# Side-chain swaps in a minibinder against a Planctomycetia kinase domain

The surface covered by this binder combined the face of a helix with an exposed strand edge near the target's C-terminus. The target was an aspartate/glutamate/uridylate kinase domain-containing protein from Planctomycetia, and the binder had 68 residues.

Target sequence: MIVVKVGGSLFDHPQLGPGLRAYLASLAPEKLLLVPGGGDVVEAIRKLDAIHSLGEEVCHWLALQGMAVAGEFLKQLISLHCPEIATCGLDLEGLPHSWNVTSDSIAARIAVIHKAERLVLLKSVDVPAGTSWATAATNGWVDPHFPAVVEGSAFAIEVVNFRRLLDELIIRAGEQDTRQ

Starting binder: SMAKAFLKRLLQNLLRSGAFDEIKLYKIDKNGNKTEVDIEEEIEFDDDYSYYLIAEGGDKTLEVEVKR

Predicted complex (target, then binder):
Amino acid sequence: MIVVKVGGSLFDHPQLGPGLRAYLASLAPEKLLLVPGGGDVVEAIRKLDAIHSLGEEVCHWLALQGMAVAGEFLKQLISLHCPEIATCGLDLEGLPHSWNVTSDSIAARIAVIHKAERLVLLKSVDVPAGTSWATAATNGWVDPHFPAVVEGSAFAIEVVNFRRLLDELIIRAGEQDTRQ
Amino acid sequence: SMAKAFLKRLLQNLLRSGAFDEIKLYKIDKNGNKTEVDIEEEIEFDDDYSYYLIAEGGDKTLEVEVKR
């Protein structure tokens, strides 16, 4: 199994749908589980917390709702042959209810629980080869809790600047579409 | 480049899966001239070329171009 986290910063890229379909095809025949990033919905929740002092417990549950909305968006965008997307049961044992935990840590925890062979983070940033997870967290390339989740893990971890990949590609896919 | 490595992996998986009836790869020089690449041999991607993959079968097509 490969756990693939789709970073919320990718959601505004016009080639995300066809690009993601082609990328997931490049991982075949491995079993896939997608994890949605929170994107702008989670940033809106942070702003409301700053205004109303909602607290980290309330914000944790609101952020999980935001990830569920993002998951439905990705399901509609990928459409045909969409792999399973994690949209419920995201309140995982072993993760603190904290702003230090985002979809990166959630995806990593899912990979631990499912004994995945590989975790792929599709993001909009470059992480240089050989960068420690502690350094990546300090630089904001992964969330602050991510290094603790992956410590001692047996699975391979890849961070892909997927925005740059999509910018380097021109992708067209034609099918007999009968869904409408 | 990352895009060329991705294209190589995609090609290998499309060939293995048999999802398409015909798969072709072209390299494109700076003047726009296309030359078909032999996909049955080991492919060495050249940074001086762009690459164009086309896969066709039944009622579906997939076209992926890697920019220079």

The binder's first helix lay across target A22, Y23, S26 and L165, while its fourth strand made backbone hydrogen bonds along the target from E168 to Q176. All structures and binding effects described here were computed, not measured. Each variant was compared with the parent sequence, meaning the best design up to that point. Swaps always refer to binder residues.

## A19->Q

What A19->Q did, basically, was leave predicted binding as it was. Neither alanine nor the longer, polar glutamine made a lasting contact with the target from this loop position, and the starting design remained the parent sequence.

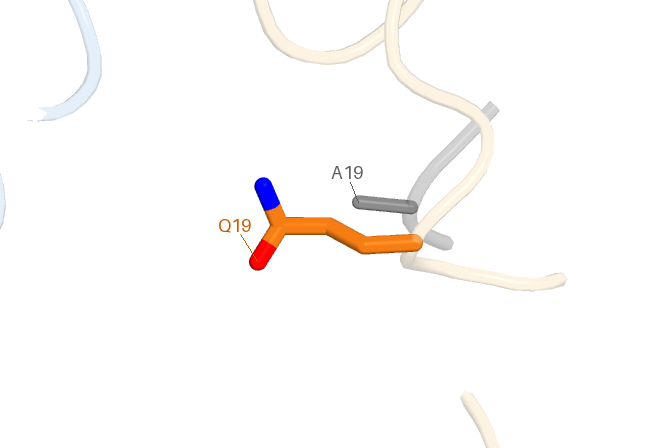
Close-up of A19->Q, with the old side chain gray and the new one orange; target residues, blue in these views, are too distant to be drawn here. Dashes in these pictures mark polar contacts in a single prediction; the text follows the consensus of the predictions, so the two can differ.

## L10->M

L10->M was predicted to reduce affinity sharply. Leucine in the first helix had rested against target S26, whereas the methionine variant could not be placed reliably on the target. The longer, more flexible side chain may have fitted poorly between the two helices. Leucine stayed.

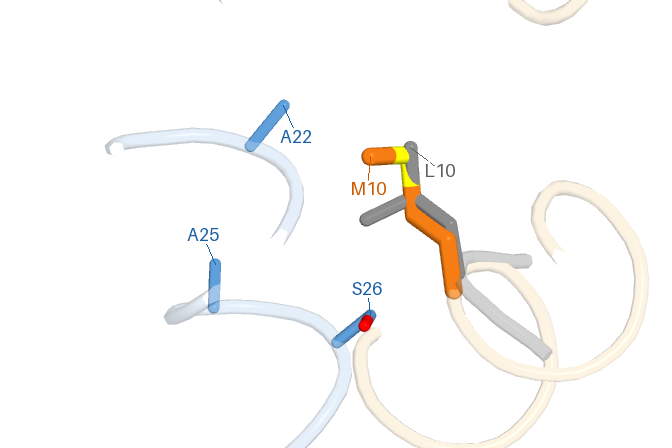
L10->M, shown with target A22, A25 and S26.

## V66->A

V66->A gave a binder predicted to be tighter than the parent sequence, and it was carried forward. Valine in the fourth strand had leaned on target L169, while alanine only grazed E168 and L169. Elsewhere, binder A3 gained a backbone hydrogen bond to target E168 and a contact with L169, although binder R9 stopped packing against target S26. Removing two methyl groups plausibly let the start of the binder helix settle closer to the target.

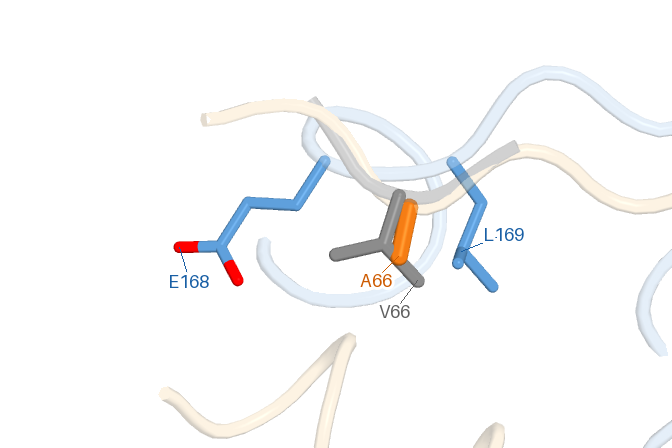
V66->A beside target E168 and L169.

## L10->M with A66 in place

L10->M, when placed in the new parent sequence, shifted predicted binding very unfavorably. Leucine had contacted target A25 and S26, and methionine met A22 and S26 instead. Binder F6 lost its contact with A22, and binder R9 lost its hydrogen bond to S26. This suggested that methionine intruded on space the phenylalanine needed. The swap was dropped.

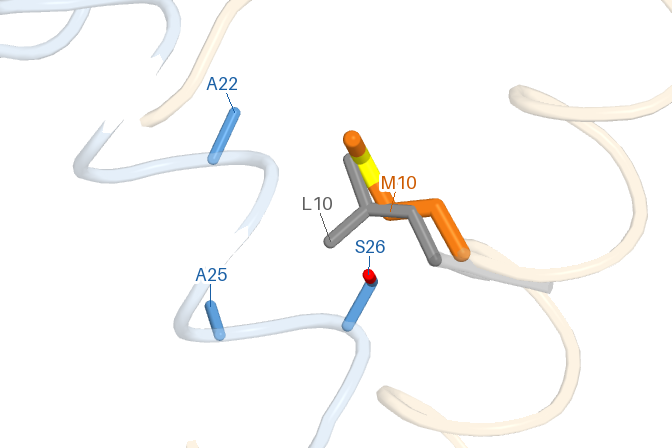
L10->M in the A66 background, with target A22, A25 and S26.

## L10->V

Modelling L10->V suggested essentially unchanged binding. Valine gave up leucine's contacts with target A25 and S26 and only brushed A22. Binder N13 moved a hydrogen bond from the backbone of S26 to that of A25, and binder D59 gained contact with target Q176. Binder M2 lost its contact with target R164, and binder A3 its bond to E168. Position 10 apparently tolerated a shorter side chain better than a longer one, but leucine was retained.

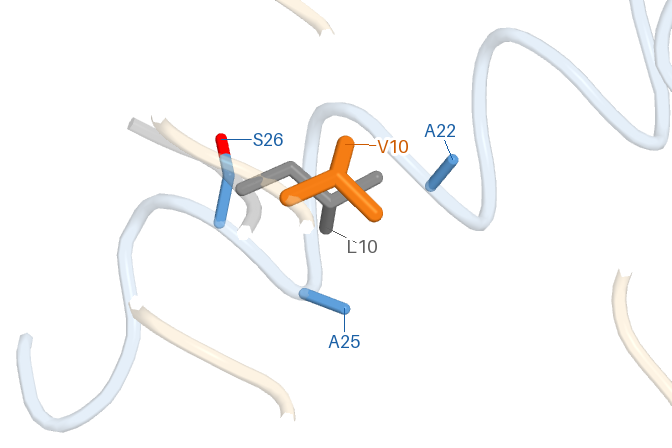
L10->V, shown with target A22, A25 and S26.

## T61->S

With T61->S, the binder's modelled hold on the target was about the same. Both residues paired with target G174 through the backbone, a bond that does not require threonine's methyl group. The parent sequence was kept.

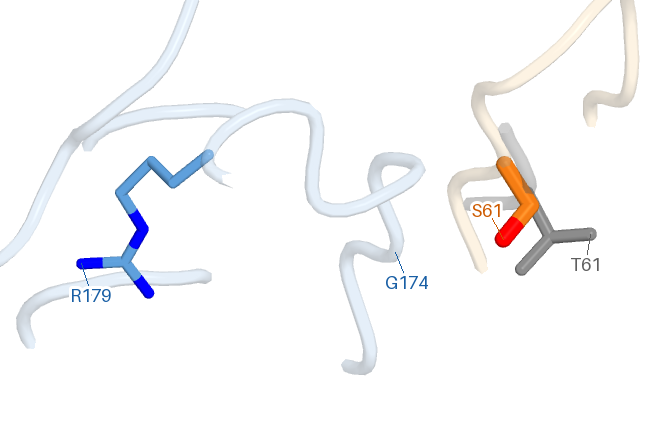
T61->S near target G174 and R179.

## R9->K

R9->K basically left predicted binding where it stood. Arginine in the first helix had hydrogen-bonded to target S26. Lysine lacked that bond and held its positive charge near the like charge of target R118. The bond therefore seemed to contribute little, though the swap was not adopted.

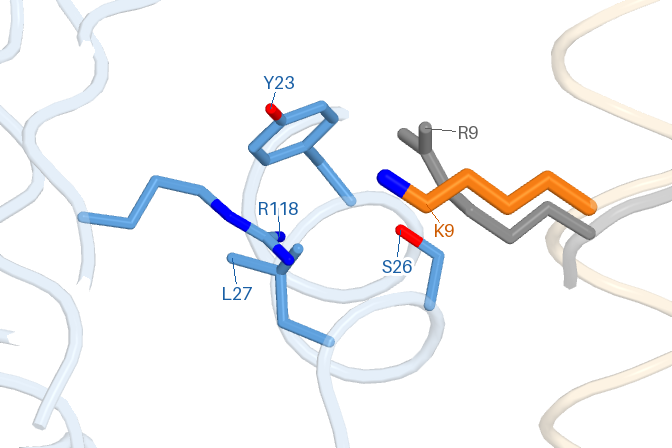
R9->K among target Y23, S26, L27 and R118.

## V64->Y

The prediction for V64->Y was a large loss of affinity. Valine had nestled against target L169 and I171, and with tyrosine no dependable bound arrangement emerged. A small, branched side chain suits both a strand and a close hydrophobic contact, and the bulky ring probably had no room there. Valine stayed.

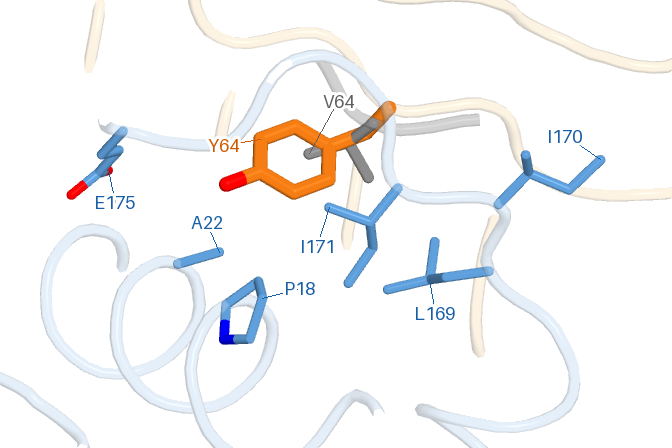
V64->Y with target P18, A22, L169, I170, I171 and E175.

## F6->I

F6->I produced a binder predicted to be far looser than the parent sequence, and it was discarded. Phenylalanine had spanned target A22, Y23, L165 and L169, linking the two parts of the site. The isoleucine variant yielded no trustworthy docked structure. Isoleucine is also hydrophobic, so the ring's reach and flat shape were probably what mattered.

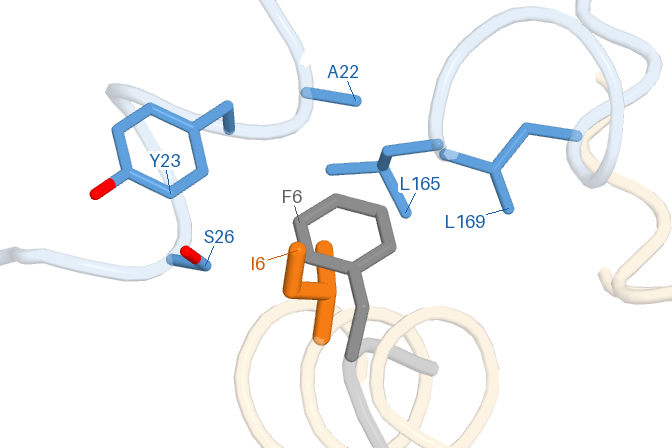
F6->I amid target A22, Y23, S26, L165 and L169.

## A19->Q with A66 in place

A19->Q, introduced into the current parent sequence, shifted predicted binding favorably and was carried forward. Alanine had made no stable contact, but glutamine hydrogen-bonded to the backbone of target A25 and lay against A25 and A28. Binder N13 gained bonds to the backbones of those same residues, and binder L62 reached target A22, while binder R9 lost its bond to S26.

An amide is well suited to exposed backbone at the end of a helix. Since this swap had been neutral in the starting design, V66->A may have adjusted the binder's position enough to bring the loop within reach.

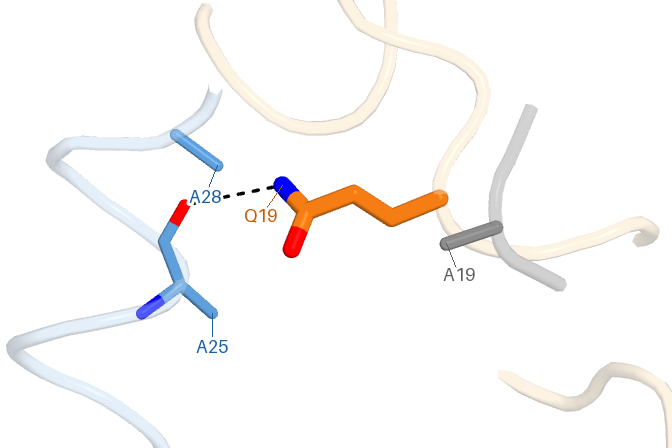
A19->Q in the A66 background, beside target A25 and A28.

## T61->I

The calculation for T61->I suggested roughly unchanged binding. Isoleucine preserved the backbone pairing with target G174 but lost the additional hydrogen bond that threonine made to that residue's backbone. Together with the serine variant, this implied that the main chain mattered more than the side chain here. Threonine was retained.

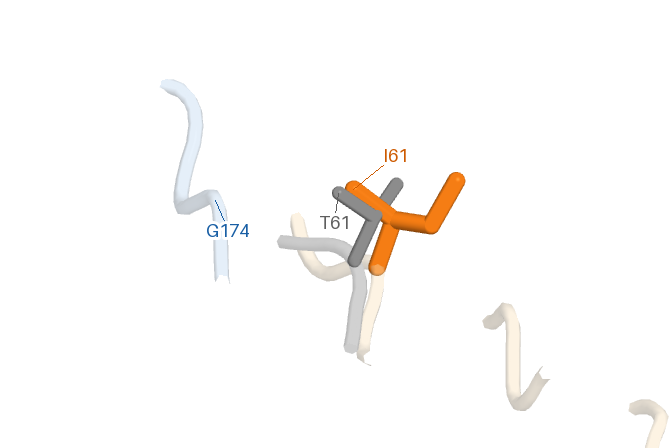
T61->I next to target G174.

## E65->R

With E65->R, the binder's predicted hold on the target tightened, and the variant became the parent sequence. Arginine kept the same backbone pairing and packing with target I170 that glutamate had. The only new contact was between binder D59 and target L80, so the contacts did not readily explain the gain. A positive charge may have suited the acidic target residues D167 and E168, but no salt bridge was seen.

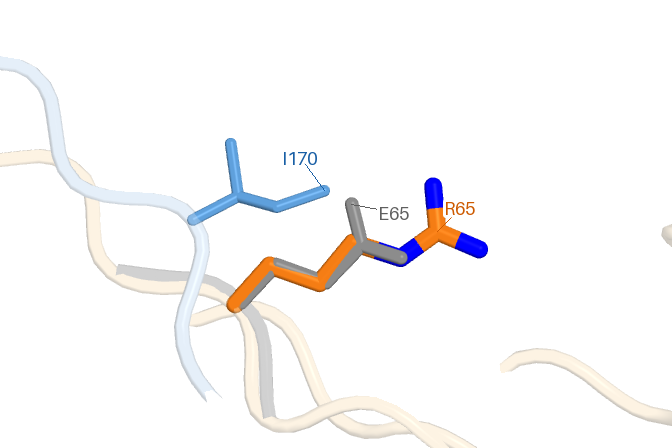
E65->R alongside target I170.

## G58->E

G58->E did basically nothing to predicted binding. The loop glycine had no persistent target contact, and glutamate only skimmed target Q176, presumably leaving its charge mostly in solvent. The swap was not kept.

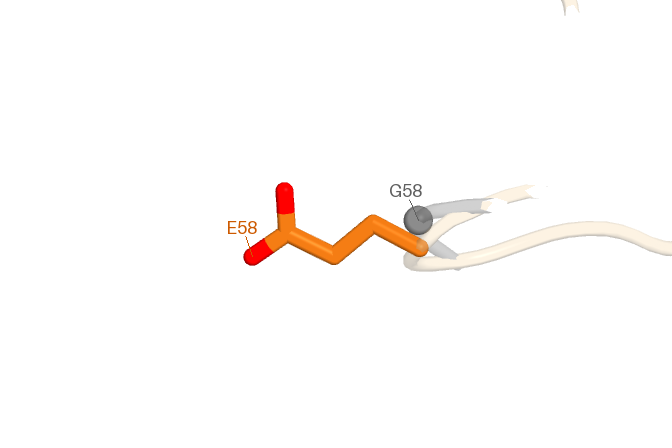
G58->E, with no target residue near enough to be drawn.

## K30->E

K30->E was predicted to be affinity-neutral. Neither residue engaged the target from this loop, which probably explained why reversing the charge mattered so little. Lysine stayed.

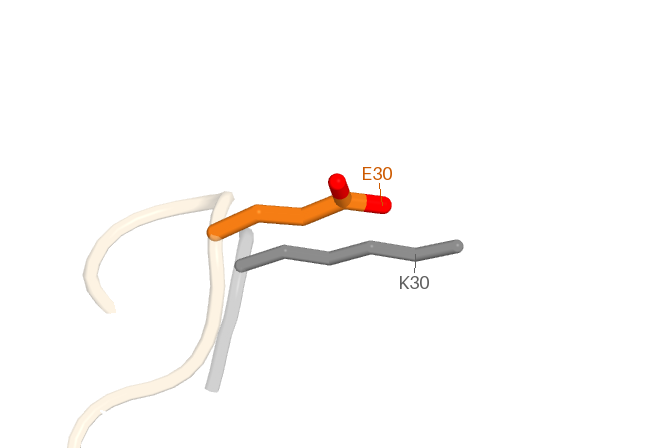
K30->E, with no target residue close enough to appear.

## K60->F

K60->F gave a binder predicted to be looser than the parent sequence. Lysine in the fourth strand had lightly touched target L80, H81, G174 and E175. Phenylalanine instead pressed against target R21, A173 and G174, and binder D59 lost its contact with L80. A flexible, charged side chain may have suited this partly polar edge better than a rigid ring. The swap was dropped.

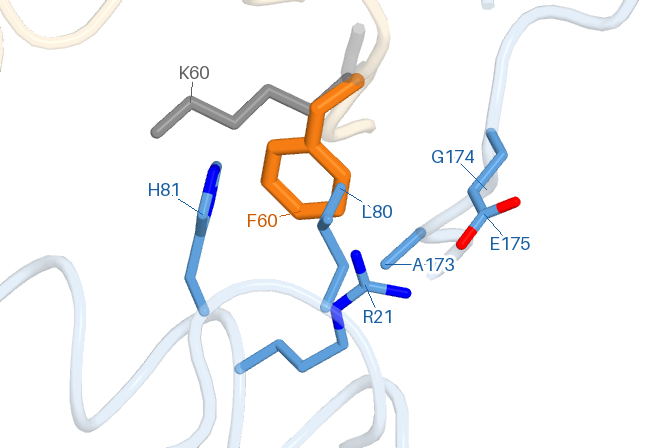
K60->F with target R21, L80, H81, A173, G174 and E175.

## The resulting design

The best design combined V66->A, A19->Q and E65->R. It was predicted to bind far better than the starting design, and its interface was modelled with confidence.

Final binder: SMAKAFLKRLLQNLLRSGQFDEIKLYKIDKNGNKTEVDIEEEIEFDDDYSYYLIAEGGDKTLEVRAKR

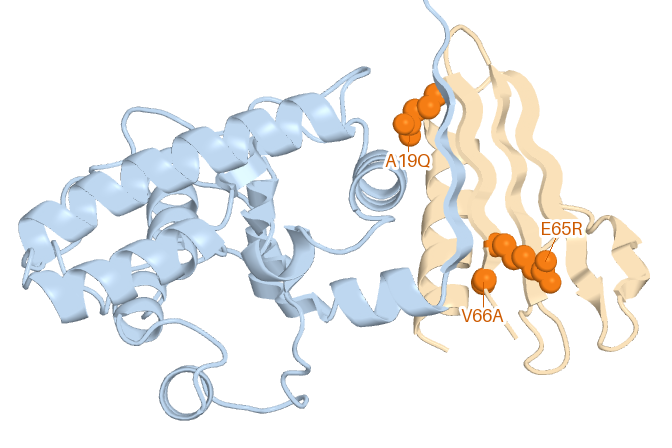
The whole final complex, with the target pale blue, the binder pale orange and the side chains that differ from the start as orange spheres.

## What this target wants from a binder

The predictions favored a hydrophobic center flanked by hydrogen bonds to the target's backbone. At the center, binder F6 supplied an aromatic ring across target A22, Y23, L165 and L169, and binder V64 a compact side chain against L169 and I171. Binder position 10 accepted leucine or valine, and position 66 did better with alanine than valine.

On one flank, binder residues 59, 61, 63, 65 and 67 paired with the target's backbone from Q176 to E168. Position 61 tolerated threonine, serine or isoleucine, while position 65 favored arginine over glutamate. On the other flank, the amides of binder N13 and Q19 bonded to the target's backbone between A25 and A28, with Q19 helping only once A66 was present.

The swaps tried at binder positions 9, 30 and 58 made little predicted difference. The predictions argued against isoleucine at 6, methionine at 10 and tyrosine at 64, and less strongly against phenylalanine at 60.